# Antibody Fv design against an archaeal thioredoxin-like protein

This site sets a helix crowded with glutamates beside aromatic and proline side chains. A binder has to cover nonpolar surface while accommodating nearby carboxylates, which are costly to take out of water unless they find a partner. The target is a thioredoxin-like fold domain-containing protein from Archaea, and the binder is an antibody Fv. All structures and outcomes here are computed predictions, not laboratory measurements.

Target: MRVSNDVLREIEITFFFTPDCESCEEVYEFIEENLERISTEIGVKVTLKPIEVFSHLSIAEELGIVAVPSILIGKRMIIGSKEKSELIDEIKEAIKEVVESE

Starting design: VH: QVQLVQSGAEVKKPGSSVKVSCKASGGLKEYLRIGWVRQAPGQGLEWMGVIYFQSGETDYPQRFQGRVTITADESTATAYMELRSLRSDDTAVYYCARLRIRDDGSITFLYWGQGTLVTVSS VL: DIQMTQSPSSLSASVGDRVTITCRASDMIDDALNWYQHKPGEAPKLLIYSADNLHTGVPSRFSGSGSGTDFTLTINNLQPEDFATYYCQQSYNYLFSFGGGTKVEIK

Binder residues carry H: for the heavy chain or L: for the light chain, and target residues have no prefix. Numbering is sequential along each chain. Each mutant is made from the running best, initially the starting design, and compared with it.

Mutant 1. H:G27D/H:Y111F changes a CDR-H1 glycine whose backbone hydrogen-bonds to E32, and a CDR-H3 tyrosine that lies against E29 and hydrogen-bonds to it. The modelled interface deteriorates sharply, and the binder can no longer be placed reliably. Aspartate may repel the acidic helix, and phenylalanine lacks the bonding hydroxyl, but the two effects cannot be separated.

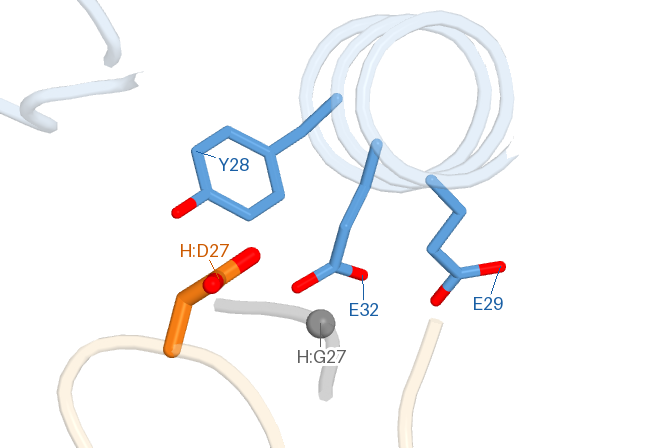
H:G27D laid onto the earlier pose near Y28, E29 and E32, with the old residue gray, the new one orange and target residues blue. The close-ups each come from a single predicted structure, whose polar contacts are dashed; the text goes by what most predictions agree on, which may be fewer bonds.

Mutant 2. H:G27M/H:R33H replaces the same glycine beside E32, along with the CDR-H1 arginine that forms a salt bridge with D20. The calculation strongly disfavors the pair and finds no dependable binding geometry. Methionine may not fit where glycine does, and a shorter, mostly neutral histidine is probably a poor partner for D20.

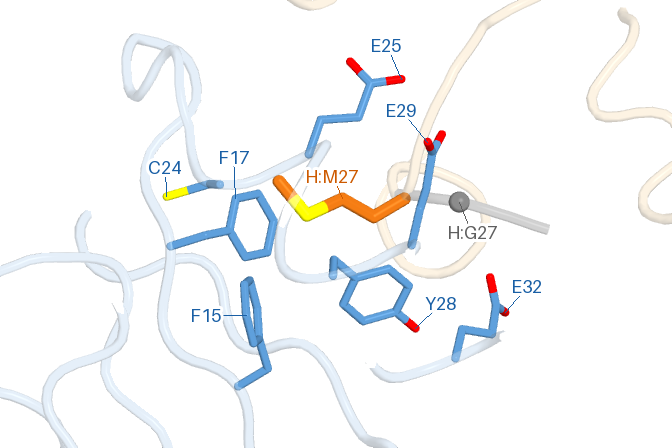
H:G27M, with target residues including Y28, E29 and E32.

Mutant 3. H:G26N alters the preceding glycine, which only grazes E32. This single mutation is heavily disfavored, leaving the binder's position uncertain. So slight a contact does not explain the loss. The loop may need a backbone conformation that glycine adopts more easily.

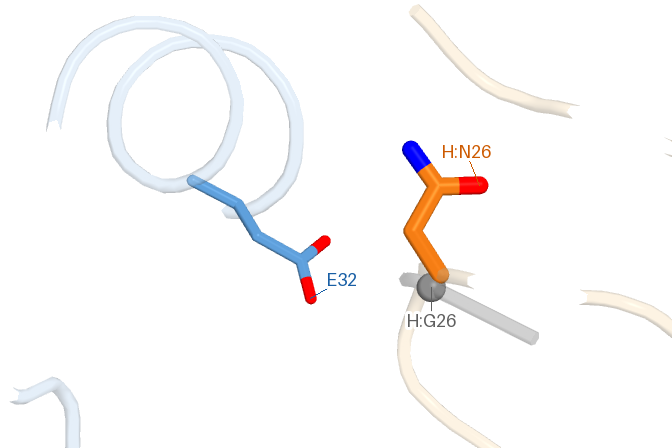
H:G26N beside target E32.

Mutant 4. H:R100Y removes the CDR-H3 arginine that pairs with both E25 and E29. The modelled interface deteriorates greatly, and no trustworthy contacts can be assigned to the tyrosine. The likely cause is that a neutral ring cannot offset two neighboring carboxylates as a guanidinium group can.

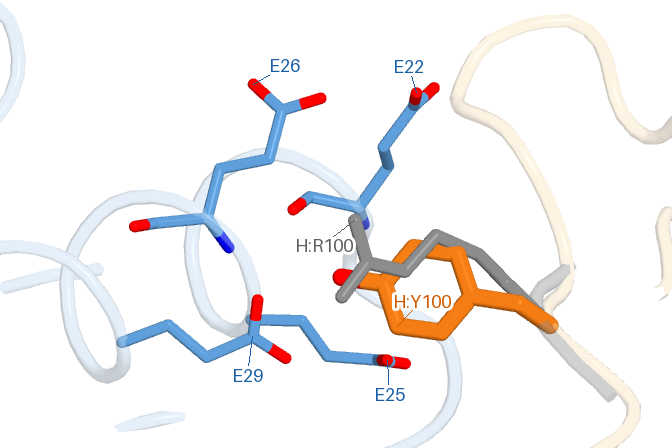
H:R100Y laid onto the earlier pose, with E22, E25, E26 and E29.

Mutant 5. H:G26N/H:R100K repeats the mutation near E32 and puts lysine in place of the arginine bridging E25 and E29. It is strongly disfavored by the calculation, with no well-defined complex. Lysine keeps the positive charge, but since H:G26N is so damaging alone, this mutant cannot show whether lysine would serve.

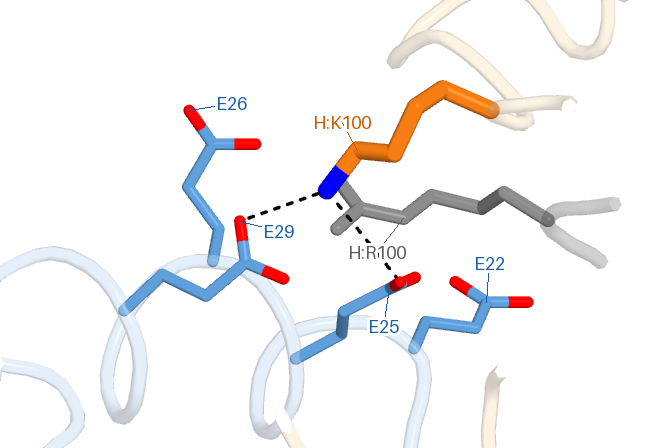
H:R100K with target E22, E25, E26 and E29.

Mutant 6. H:Y31N/H:R102L changes a CDR-H1 tyrosine that touches P19 and hydrogen-bonds to E52, and a CDR-H3 arginine salt-bridged to E22. The modelled interface deteriorates severely and the docking becomes uncertain. Loss of the ring, the charge or both could be responsible. The starting design is still the running best.

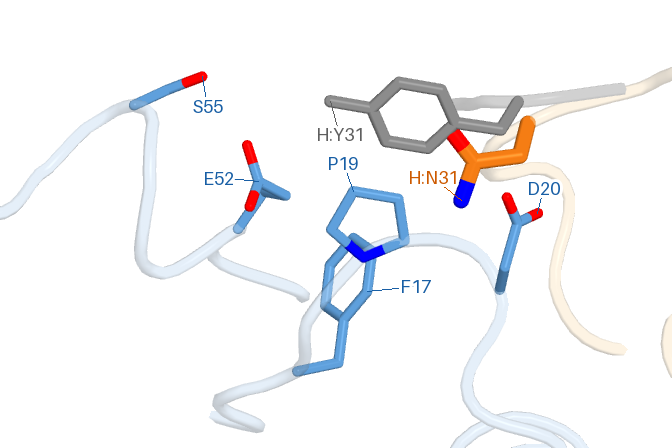
H:Y31N laid onto the earlier pose, with target residues including F17, P19 and E52.

Mutant 7. H:E30F/H:Y31F/L:D31S replaces a CDR-H1 glutamate resting on F17, the tyrosine at P19 and E52, and a CDR-L1 aspartate with no lasting target contact. The modelled interface improves, and this becomes the running best. H:F30 covers F17, P19 and E52, while H:F31 meets F17, P19 and E25. H:R33 switches its salt bridge from D20 to E25, and H:I101 and H:R102 lose their packing against D20 and E22. Covering F17 with a ring instead of a carboxylate plausibly helps, though no one mutation can be credited.

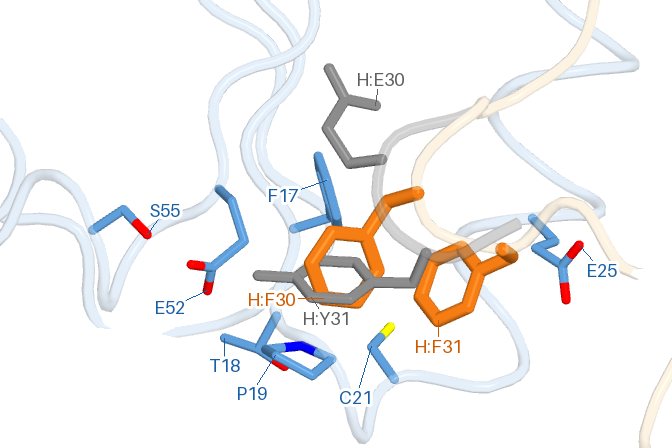
H:E30F and H:Y31F, with target residues including F17, P19, E25 and E52.

Mutant 8. H:F31Y/H:R102H/H:D103R restores the hydroxyl to the ring at F17, P19 and E25, changes an arginine now free of steady contact, and reverses a CDR-H3 negative charge close to E22. The calculation disfavors it. H:Y31 keeps the ring's contacts and hydrogen-bonds to the T18 backbone, while H:R103 touches S23 and pairs with E26. These apparent gains do not explain the result; the new polar contacts may fail to repay the cost of shedding water.

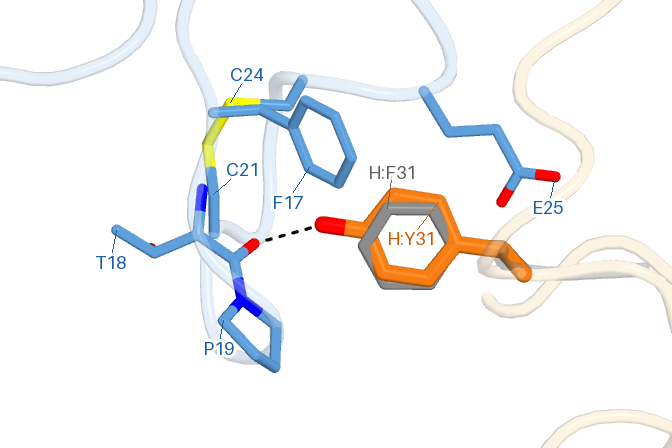
H:F31Y, with target residues including F17, T18, P19 and E25.

Mutant 9. H:L28I reshapes the CDR-H1 leucine nestled among F17, C24, E25, Y28 and P50. The mutation is favored by the calculation and joins the running best. Isoleucine keeps F17, Y28 and P50, gives up C24 and E25, and reaches F15. Since the two side chains are the same size, the gain probably comes from a branching pattern better matched to this aromatic patch.

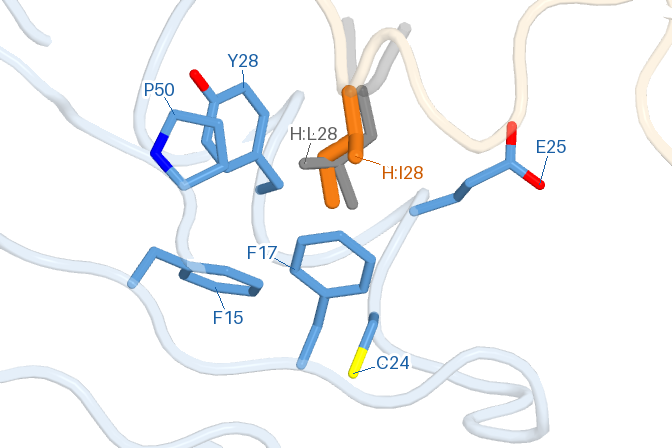
H:L28I among F15, F17, C24, E25, Y28 and P50.

Mutant 10. H:F30V shrinks the side chain that now lies on F17 and P19. The modelled interface deteriorates. Valine still touches both residues, and elsewhere H:F31 gains C24 and H:R98 forms a salt bridge with E29. The contacts alone do not account for the loss, but valine presumably covers less of the same surface.

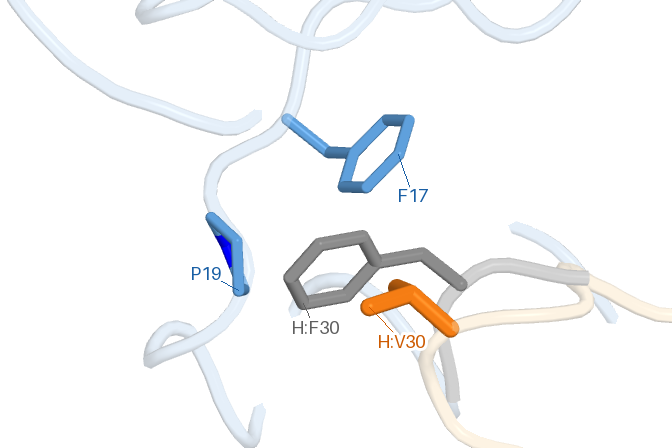
H:F30V with target F17 and P19.

Mutant 11. H:G26S/H:F30W/H:Y111F changes the glycine at the edge of E32, the ring on F17 and P19, and the tyrosine bonded to E29. The combination is strongly disfavored. Serine still just brushes E32, tryptophan meets F17 and E52 but not P19, and H:F111 hardly reaches E29. H:I28 loses F15, H:F31 trades P19 for C24 and Y28, and framework H:V2 leaves E29, although H:R100 gains a salt bridge to E26. An oversized ring may displace its neighbors, but the missing hydroxyl or glycine could matter as much.

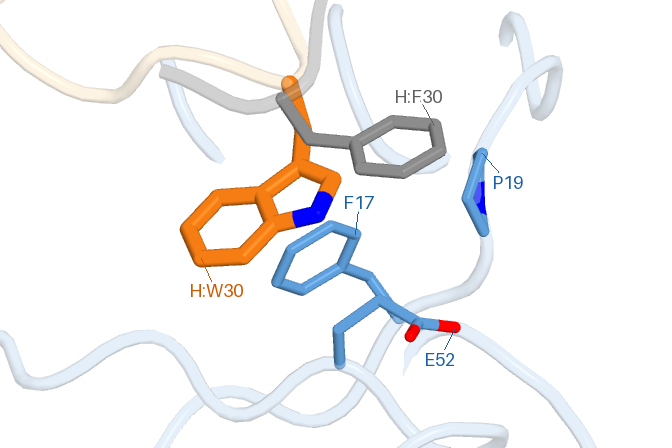
H:F30W with target F17, P19 and E52.

Mutant 12. H:R98V/H:D103Y replaces two charged CDR-H3 residues, an arginine in marginal contact with E25 and the aspartate near E22. The modelled interface deteriorates drastically, with no reliable placement of the binder. The old contacts offer little explanation. H:R98 lies at the base of the loop and may support its shape, or tyrosine may be too bulky at H:103.

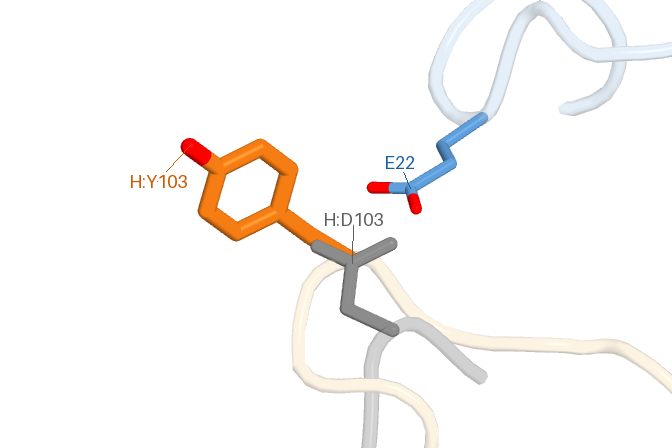
H:D103Y with target E22.

Mutant 13. H:G27Y changes only the glycine whose backbone bonds to E32. The calculation disfavors it by a wide margin and yields no convincing complex. The loss here belongs to this position alone, which suggests that the loop has no room for a ring against the helix or depends on glycine's flexibility.

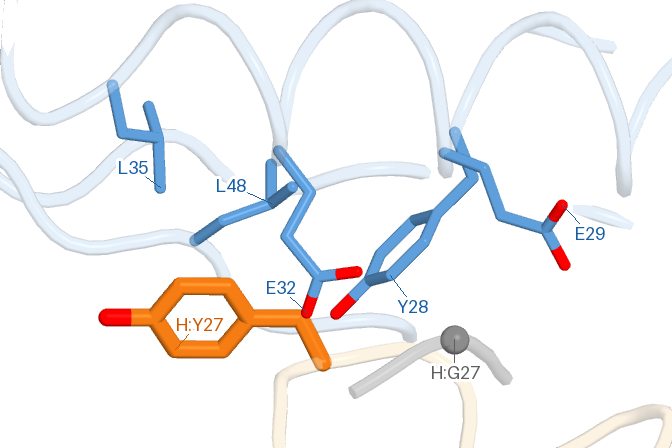
H:G27Y laid onto the earlier pose, with Y28, E29, E32, L35 and L48.

Mutant 14. H:F31H puts a smaller, more polar ring in place of the one touching F17, P19 and E25. The modelled interface deteriorates. Histidine retains only P19, H:I28 exchanges F15 and P50 for C24 and E25, and H:R33 returns from E25 to D20. Phenylalanine seems to help seat the whole loop, in addition to making its own contacts.

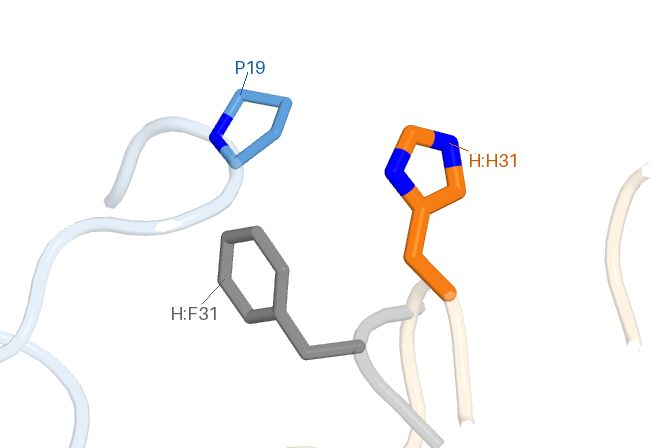
H:F31H beside P19, with the old binder laid onto the new pose.

Mutant 15. H:I101S/H:F109A trims two hydrophobic CDR-H3 residues, neither in steady contact with the target. The calculation favors the pair, and both are carried into the running best. H:S101 makes a backbone hydrogen bond to E25, while H:A109 stays out of contact. H:R100 loses its salt bridge to E25 and settles against E26, and H:D103 now lies near E26 instead of E22. Smaller side chains may let the loop readjust along the helix, though their separate contributions are unknown.

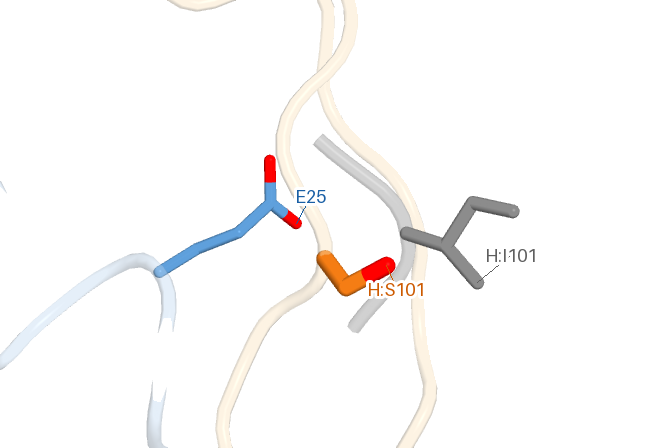
H:I101S with target E25.

Mutant 16. H:G27H/H:L99N/H:Y111K alters the glycine bonded to E32, a CDR-H3 leucine that skims E25, and the tyrosine on E29. The modelled interface deteriorates steeply, and the binder shifts. Histidine makes only glancing contact with E32, E33 and E36, and the other two new residues find no steady partner. H:K29 takes up a backbone bond to E32, while H:I28 leaves F15 and F17 for E29. Disturbing two attachments to the helix at once probably pulls CDR-H1 out of register.

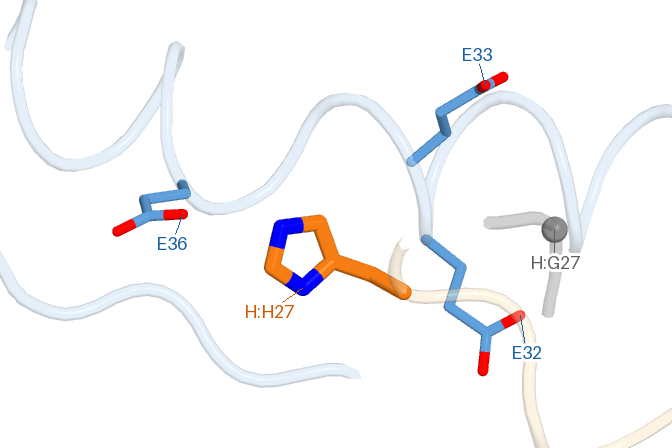
H:G27H near E32, E33 and E36, with the old binder laid onto the new pose.

Mutant 17. L:H55D makes a CDR-L2 position acidic, replacing a histidine with no persistent target contact. The modelled interface is essentially unchanged, and the mutation is not kept. Aspartate also stays clear of the target, probably too far away for its charge to matter.

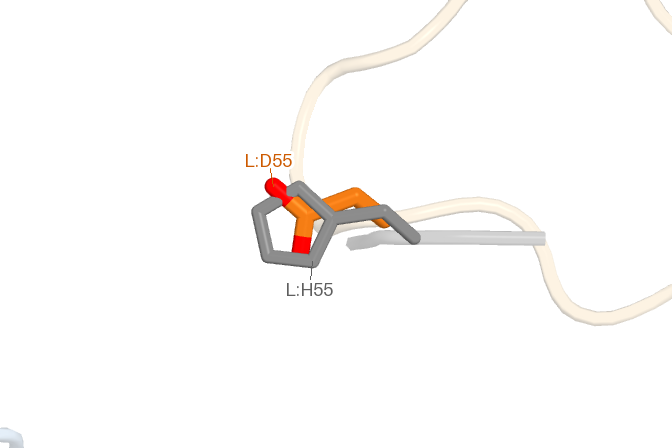
L:H55D, with no target residue close enough to be drawn.

The best design overall is mutant 15, which carries H:L28I/H:E30F/H:Y31F/H:I101S/H:F109A/L:D31S. The calculation favors it greatly over the starting design and predicts its interface with confidence.

Final design: VH: QVQLVQSGAEVKKPGSSVKVSCKASGGIKFFLRIGWVRQAPGQGLEWMGVIYFQSGETDYPQRFQGRVTITADESTATAYMELRSLRSDDTAVYYCARLRSRDDGSITALYWGQGTLVTVSS VL: DIQMTQSPSSLSASVGDRVTITCRASDMIDSALNWYQHKPGEAPKLLIYSADNLHTGVPSRFSGSGSGTDFTLTINNLQPEDFATYYCQQSYNYLFSFGGGTKVEIK

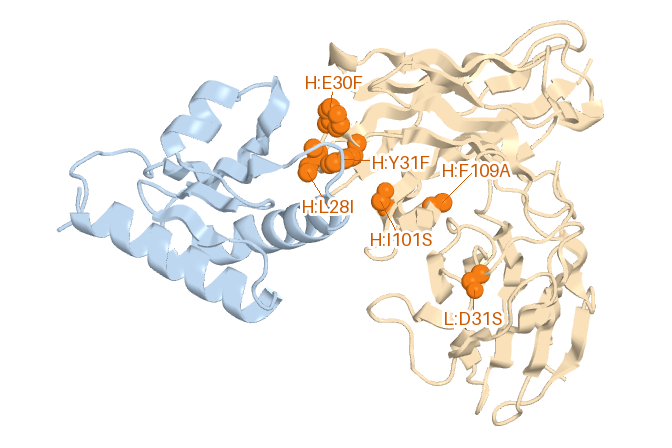
The final complex, with the target pale blue, the binder pale orange and side chains that differ from the start as orange spheres.

Against this target, the predictions favor a heavy-chain interface with a nonpolar part and a polar part. The nonpolar part is H:I28, H:F30 and H:F31, which together cover F15, F17, P19, Y28 and P50. Shape appears to count as well as hydrophobicity: isoleucine is preferred to leucine at H:28, and phenylalanine to valine at H:30 and to histidine at H:31. Tryptophan at H:30 and a return to tyrosine at H:31 are disfavored too, but are tested only alongside other mutations.

The polar part follows the acidic helix. The favored design has arginine at H:33 for E25, arginine at H:100 for E26 and E29, and tyrosine at H:111 to hydrogen-bond to E29. The small residues H:G27 and H:S101 add backbone bonds to E32 and E25.

The predictions argue against replacing H:G26, H:G27 or H:R100, since a single mutation at each is enough to lose a well-defined complex. Mutants that change H:R33 or H:Y111 also fare badly, though neither position is tested alone. Extra salt bridges are no guarantee of better predicted binding, even on so acidic a surface, and are not favored at the expense of the aromatic packing.